Nanobody variants against translation initiation factor 2 subunit beta

Target sequence: MEYDDMLDRAMEETPEIDGTSERFEVPDPDIRQEGNVTVYENFQSTCSRLGREDDHVMKFLQNDLGTSGHIDESGRVRLTGEFDATRIEASIDEYVDEFVLCSECGLPDTQLEREQGALLLRCEACGARSATSE

Starting nanobody (VHH) sequence: EVQLVESGGGVVQPGGSLRLSCAASGFTRRTLGMYWYRQAAGIERELIASILDSGGTYYVDSVKGRFTISRDNSENTMYLQMNSLRAEDTGLYYCARFVSKGGSRRNGALYWGQGTLVTVSS

The starting binder sits against loops of the target, translation initiation factor 2 subunit beta. Binder Tyr35 and Tyr58 hydrogen-bond to the backbone of target Cys105 and Cys126, respectively, while binder Leu47, Leu52 and Leu110 together cover target Cys105, Leu107 and Ala125.

All structures and outcomes here are a model's predictions, plausible but not verified by experiment. Residues are numbered sequentially along each chain, not by an antibody scheme. Each trial edits the best design so far, called the incumbent, and is compared with it.

Trial 1. How would K101Y change the binder's engagement with the target? Result: It strengthens predicted engagement, and the variant becomes the incumbent. Binder Lys101, in CDR3, has no steady partner, whereas tyrosine hydrogen-bonds to Arg23 on a target strand. The pose also shifts: binder Phe98 meets target Pro108, and binder Arg106 touches target Glu89 and pairs backbones with target Val26. A neutral ring probably suits a neighbouring arginine better than another positive charge does, though the gain may come from the wider rearrangement.

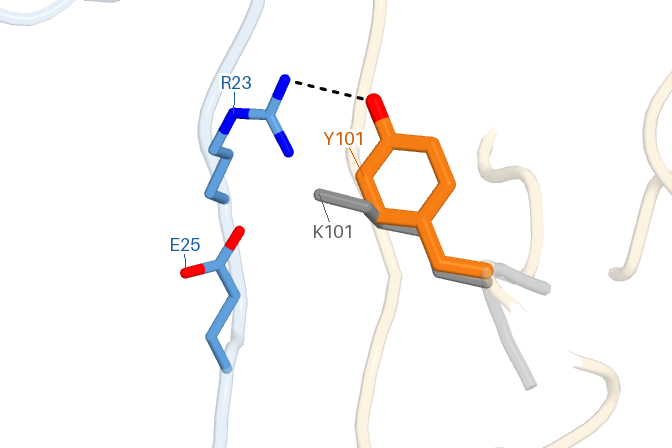
K101Y near target Arg23 and Glu25, with the old side chain gray, the new one orange and target residues blue. These views use one predicted model apiece and draw its polar contacts as dashes; some don't hold up in repeat predictions, and the text doesn't count them.

Trial 2. Is there any binding benefit from R105I+R106N? Result: None. The pair is a large predicted liability. In the incumbent's CDR3, Arg105 forms a salt bridge with target Asp97, and Arg106 forms bridges with target Asp28, Glu89 and Asp93. The variant cannot be placed reliably on the target. Removing positive charge from this acidic surface is a likely cause, but neither edit is tested alone.

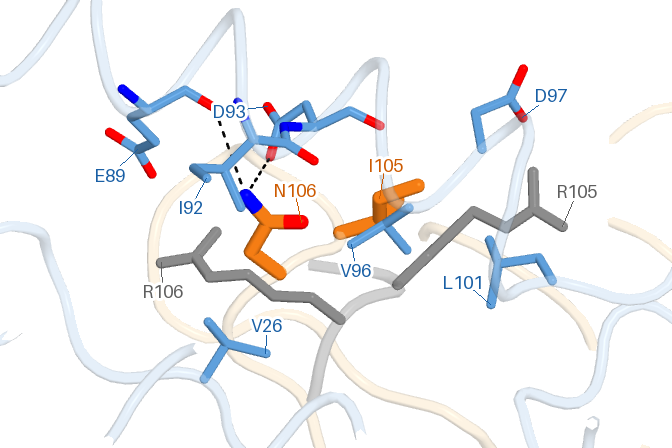
R105I+R106N among target residues including Val26, Glu89, Asp93 and Asp97.

Trial 3. Up, down or flat: where does predicted binding go after N107H? Result: Down. Binder Asn107, in CDR3, hydrogen-bonds to the backbone of target Val26, and with histidine the binder's position becomes uncertain. A compact amide may reach that backbone at an angle that the larger ring cannot match.

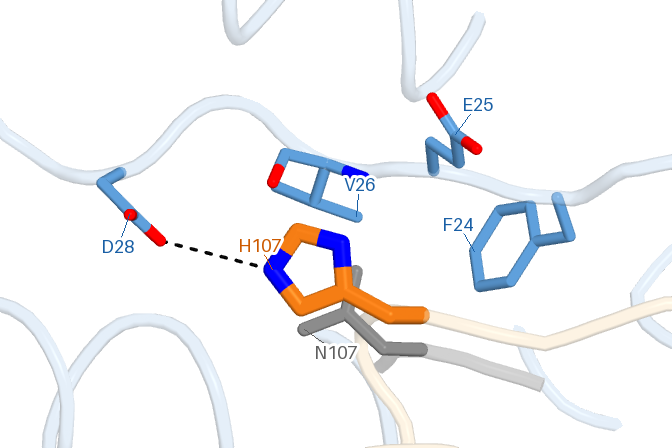
N107H beside target Phe24, Glu25, Val26 and Asp28.

Trial 4. Is the L110Q version a better binder than the incumbent? Result: No, it is predicted to be a far poorer one. Binder Leu110, in CDR3, pairs its backbone with target Glu22 and rests against target Leu107. Glutamine yields no dependable complex. It could in principle make the same backbone bond, so the likelier problem is a polar amide replacing a hydrophobic contact between leucines.

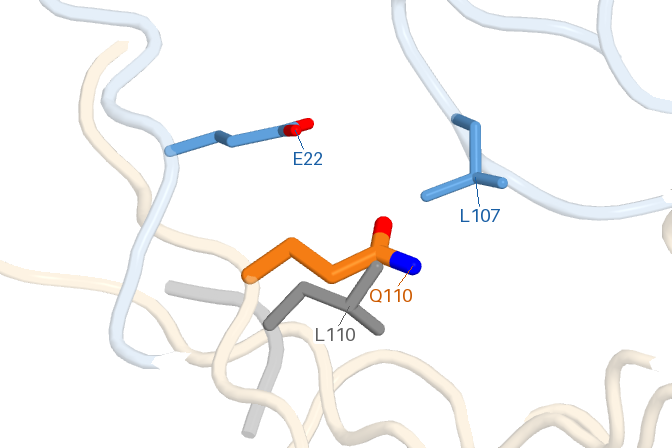
L110Q with target Glu22 and Leu107.

Trial 5. Would swapping the incumbent for the R105M+L110V variant improve the design? Result: No, it is a large predicted setback. No clear binding arrangement emerges. Methionine cannot keep binder Arg105's salt bridge to target Asp97, and valine at binder position 110 may be too short to reach target Leu107. Either edit, or both, could be responsible.

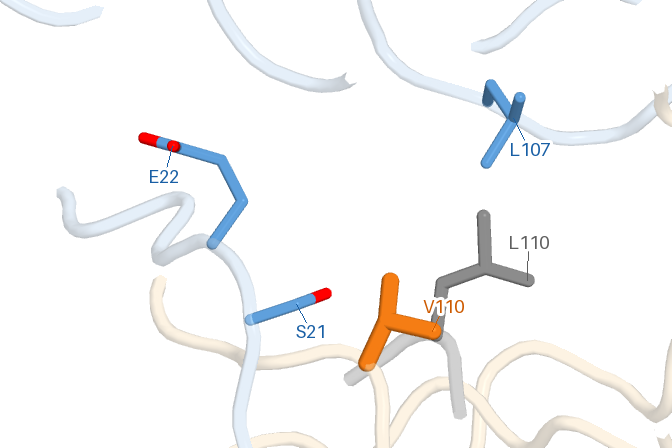
The L110V edit beside target Ser21, Glu22 and Leu107.

Trial 6. How would G108Q change engagement with the target? Result: It greatly weakens modelled engagement. Binder Gly108, in CDR3, makes a backbone hydrogen bond with Phe24 on the target strand, while the glutamine variant has no trustworthy placement. The edit probably puts a polar group beside that phenyl ring, where it would give up water without finding a new partner.

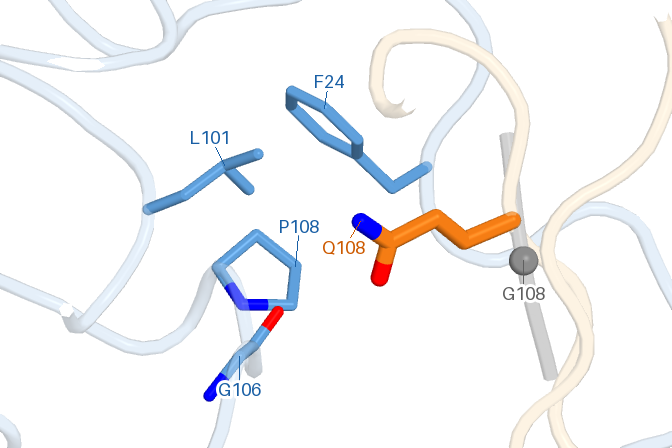
G108Q near target Phe24, Leu101, Gly106 and Pro108.

Trial 7. Does R105Y bring any binding benefit? Result: None. It is predicted to be a severe liability. Binder Arg105 bridges to Asp97 on a target helix and lies against target Leu101; with tyrosine, the model cannot settle on a complex. The lost charge may contribute, but a broad, rigid ring may also fit badly where a flexible chain lay.

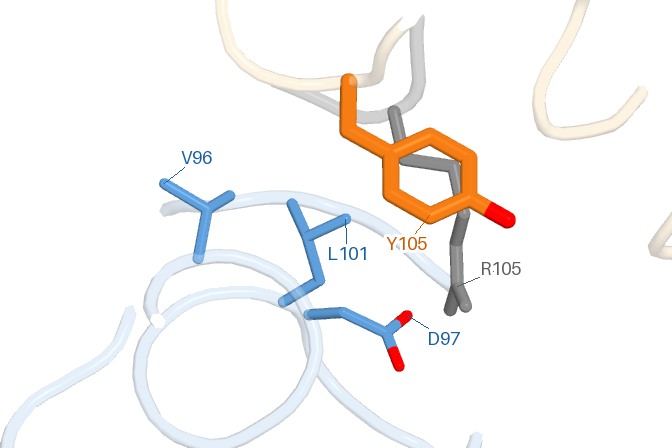
R105Y with target Val96, Asp97 and Leu101.

Trial 8. Is predicted binding up, down or flat after L52D? Result: Down, by a wide margin. Binder Leu52, in CDR2, sits against Cys105 in a target loop, and the aspartate variant finds no convincing position. Aspartate takes away nonpolar surface and brings a negative charge near target Glu104, both plausible penalties.

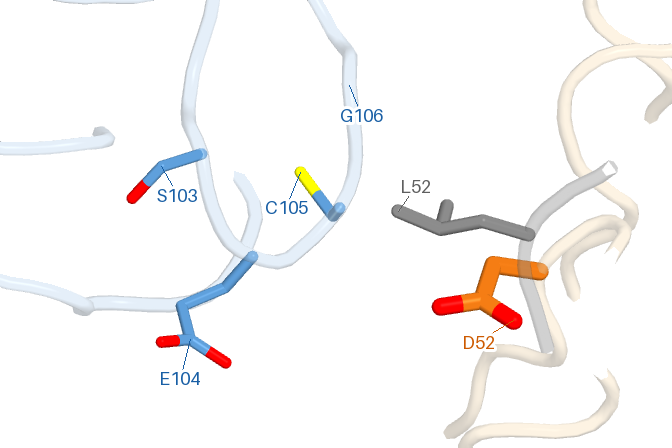
L52D beside the target loop from Ser103 to Gly106.

Trial 9. Does L52E make a better binder than the incumbent? Result: No, a much poorer one is predicted. Again the complex is too uncertain to read. Glutamate reaches farther than aspartate, yet it is no substitute for binder Leu52 against target Cys105. Together, the two acids suggest that the trouble lies in charge or polarity more than length.

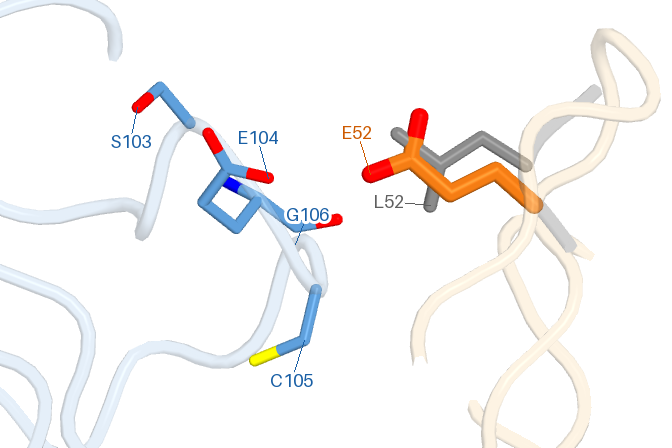
L52E with target Ser103, Glu104, Cys105 and Gly106.

Trial 10. Would moving to F98W+A109V improve the design? Result: No, it is a lateral change in the prediction, and the incumbent stays. In CDR3, Trp98 keeps phenylalanine's contacts with target Leu107 and Pro108 and adds target Phe24. Binder Val109 touches target Arg23, as alanine does. Meanwhile, binder Arg106 loses its backbone bond to target Val26 and its contact with target Val96, so gains and losses may cancel.

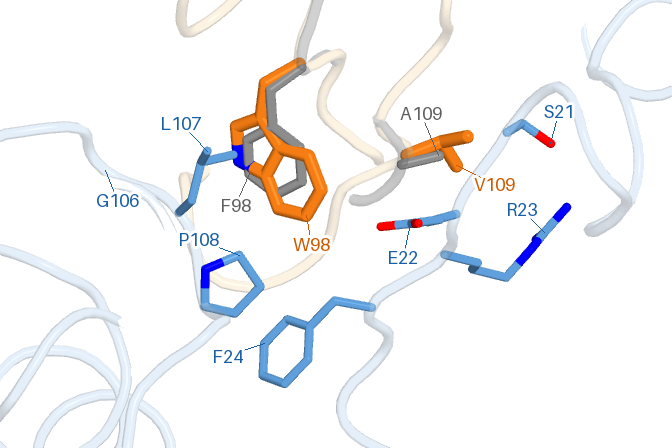
F98W+A109V near target Arg23, Phe24, Leu107 and Pro108, with the old binder laid onto the new pose.

Trial 11. What would Y111A do to engagement with the target? Result: It sharply weakens predicted engagement. Binder Tyr111, at the end of CDR3, leans on Ser21 of the target strand. Trimming it to alanine leaves the binder without a reliable placement, which suggests that the ring supports this end of the interface or the shape of CDR3 itself.

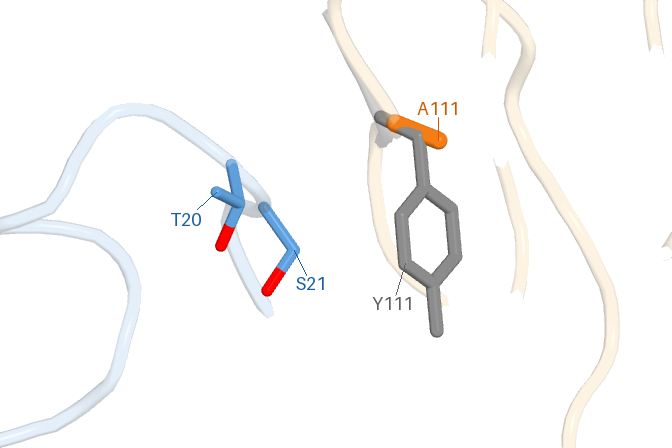
Y111A near target Thr20 and Ser21, with the variant laid onto the earlier design's pose.

Trial 12. Is there any binding benefit from Y111V? Result: None. It is a predicted liability. Where tyrosine contacts target Ser21, valine only grazes target Thr20. Binder Ala109 also loses target Arg23, although binder Asn107 gains a contact with target Glu25. Valine costs less than alanine, consistent with side-chain bulk being useful here.

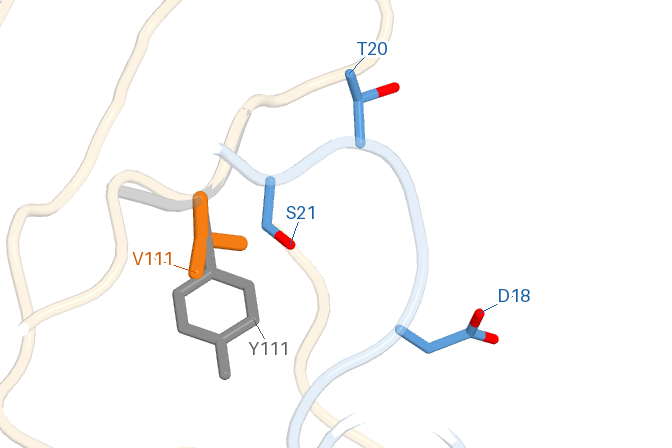
Y111V near target Asp18, Thr20 and Ser21, with the old binder laid onto the new pose.

Trial 13. Up, down or flat: how does computed binding move with L110D? Result: Down. Aspartate replaces the binder leucine that meets target Leu107, and the pose becomes unreliable. An acid seems ill suited both to that hydrophobic partner and to nearby target Glu22. The contacts do not explain why it costs less than glutamine.

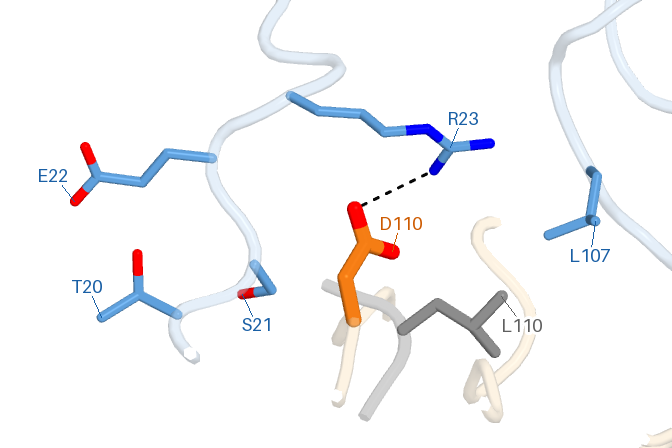
L110D beside target Thr20 through Arg23 and Leu107.

Trial 14. Is the F98D+R105L version a better binder than the incumbent? Result: No, it is expected to bind far more poorly. The model offers no credible arrangement for it. One edit puts a charge where binder Phe98 covers target Leu107 and Pro108, and the other removes the salt bridge to target Asp97. An acid on that nonpolar patch is plausibly costly, but this trial cannot divide the blame.

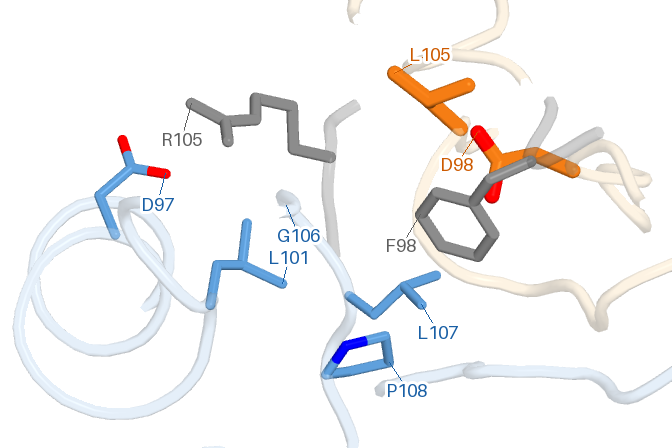
F98D+R105L near target Asp97, Leu101, Leu107 and Pro108, with the variant laid onto the earlier design's pose.

Trial 15. Would replacing the incumbent with the G108L variant improve the design? Result: Yes, it is a large predicted improvement and is carried forward. Binder Leu108 keeps the backbone bond to target Phe24 and now presses a side chain against it too. Binder Arg105 trades target Leu101 for contacts with target Asp93 and Val96, while binder Arg106 loses target Val96 and binder Asn107 loses its bond to target Val26. Since similarly sized glutamine fares badly, hydrophobic cover for target Phe24 is the likely advantage.

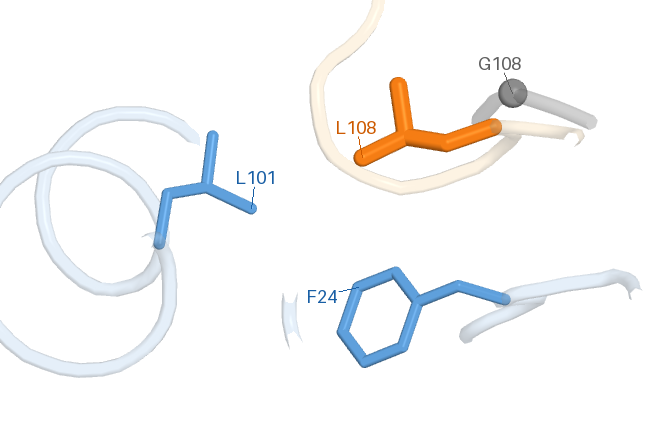
G108L with target Phe24 and Leu101.

Trial 16. How would Y58H+R105L change engagement with the target? Result: It strengthens predicted engagement, and both edits join the incumbent. In CDR2, His58 retains the contact with target Cys126 and adds target Glu104, while binder Ser50 now meets target Cys105. Binder Leu105 gives up the salt bridge but keeps its backbone hydrogen bond to target Asp93, stays against target Val96 and Asp97, and reaches target Leu101. Neither edit can be credited alone, but the bridge appears dispensable in this design, perhaps because nonpolar contact compensates.

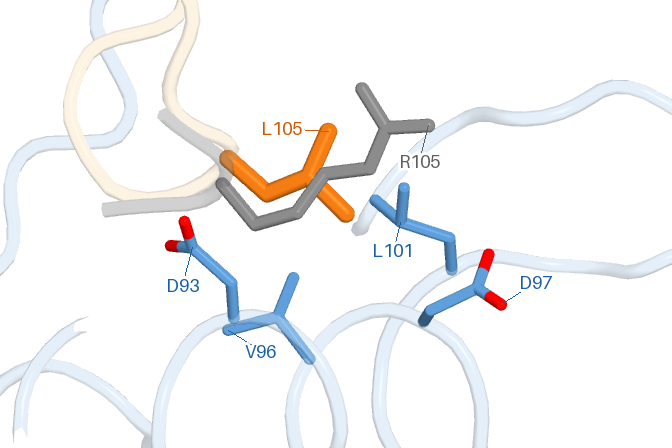
The R105L edit beside target Asp93, Val96, Asp97 and Leu101.

Trial 17. Does S104N offer any binding benefit? Result: No benefit and no harm are predicted, so the edit is not kept. At this CDR3 position, serine and asparagine each only brush target Asp93. Binder Tyr101 gains contact and a hydrogen bond with target Glu25, without a net gain. Binder position 104 seems peripheral enough to accept either small polar residue.

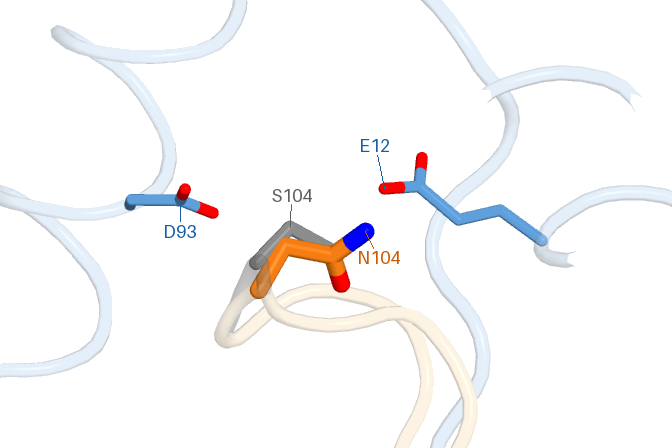
S104N with target Glu12 and Asp93.

Trial 18. Is predicted binding up, down or flat after L108F+L110I? Result: Far down. Both binder positions keep their backbone bonds, and Phe108 still meets target Phe24, but Ile110 lies against target Glu22 instead of target Leu107. The pose shifts, separating binder Ser50 from target Cys105 and binder Phe98 from target Pro108, and breaking binder Leu105's bond to target Asp93. Binder Asn107 regains its bond to target Val26. Both replacements are hydrophobic, so shape probably matters, though their effects cannot be separated.

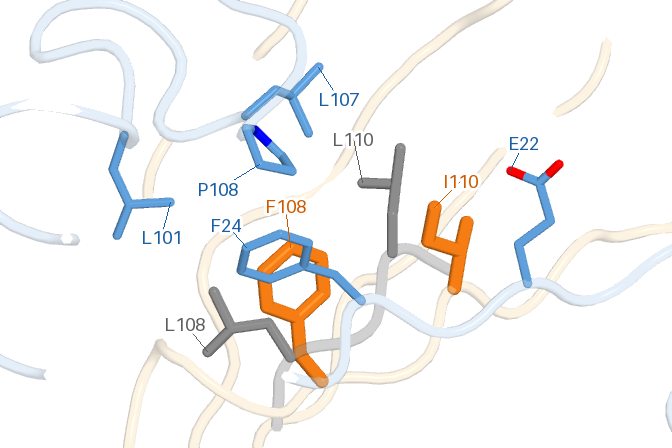
L108F+L110I among target Glu22, Phe24, Leu101, Leu107 and Pro108.

The best design of the series comes from trial 16. It carries Y58H+K101Y+R105L+G108L, ranks far above the start and has a confidently predicted interface.

Final sequence: EVQLVESGGGVVQPGGSLRLSCAASGFTRRTLGMYWYRQAAGIERELIASILDSGGTHYVDSVKGRFTISRDNSENTMYLQMNSLRAEDTGLYYCARFVSYGGSLRNLALYWGQGTLVTVSS

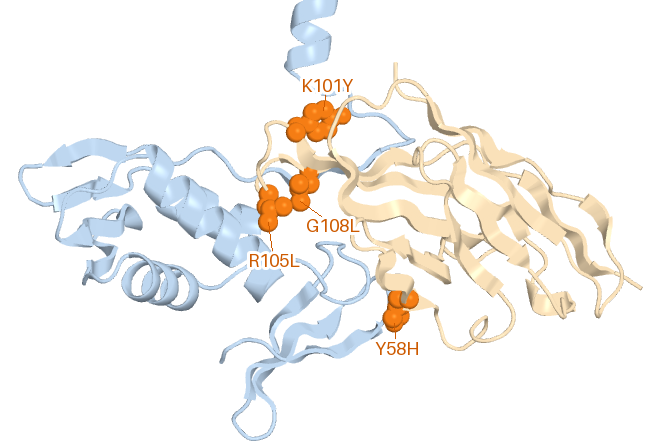
The whole final complex, with the target pale blue, the binder pale orange and the side chains that differ from the start as orange spheres.

Against this target, the predictions favor a CDR3 that runs along the target strand. Binder Arg106, Leu108, Leu110 and framework Trp112 pair backbones with target Val26, Phe24, Glu22 and Thr20, respectively. Hydrophobic side chains support that pairing: leucine at binder position 108 for target Phe24, leucine at 110 for target Leu107, and an aromatic ring at 98 for target Leu107 and Pro108. The preferred binder also has Tyr111 against target Ser21, Asn107 bonded to target Arg23, and Tyr101, although that last residue has no steady contact in the final complex.

On one flank, the predictions favor keeping binder Arg106 among target Asp28, Glu89 and Asp93, while binder position 105 can be arginine or, alongside His58 and Leu108, leucine. On the other, binder Tyr35, Leu47, Ser50, Leu52 and His58 cover the target's cysteine loops, with leucine strongly preferred to an acid at 52.

The changes to avoid in the binder, as modelled, are polar or acidic replacements at 52, 108 and 110, small residues at 111, histidine at 107 and tyrosine at 105. An acid at 98, the loss of Arg106 and differently shaped hydrophobic residues at 108 and 110 also look unfavorable, though that evidence comes only from paired edits.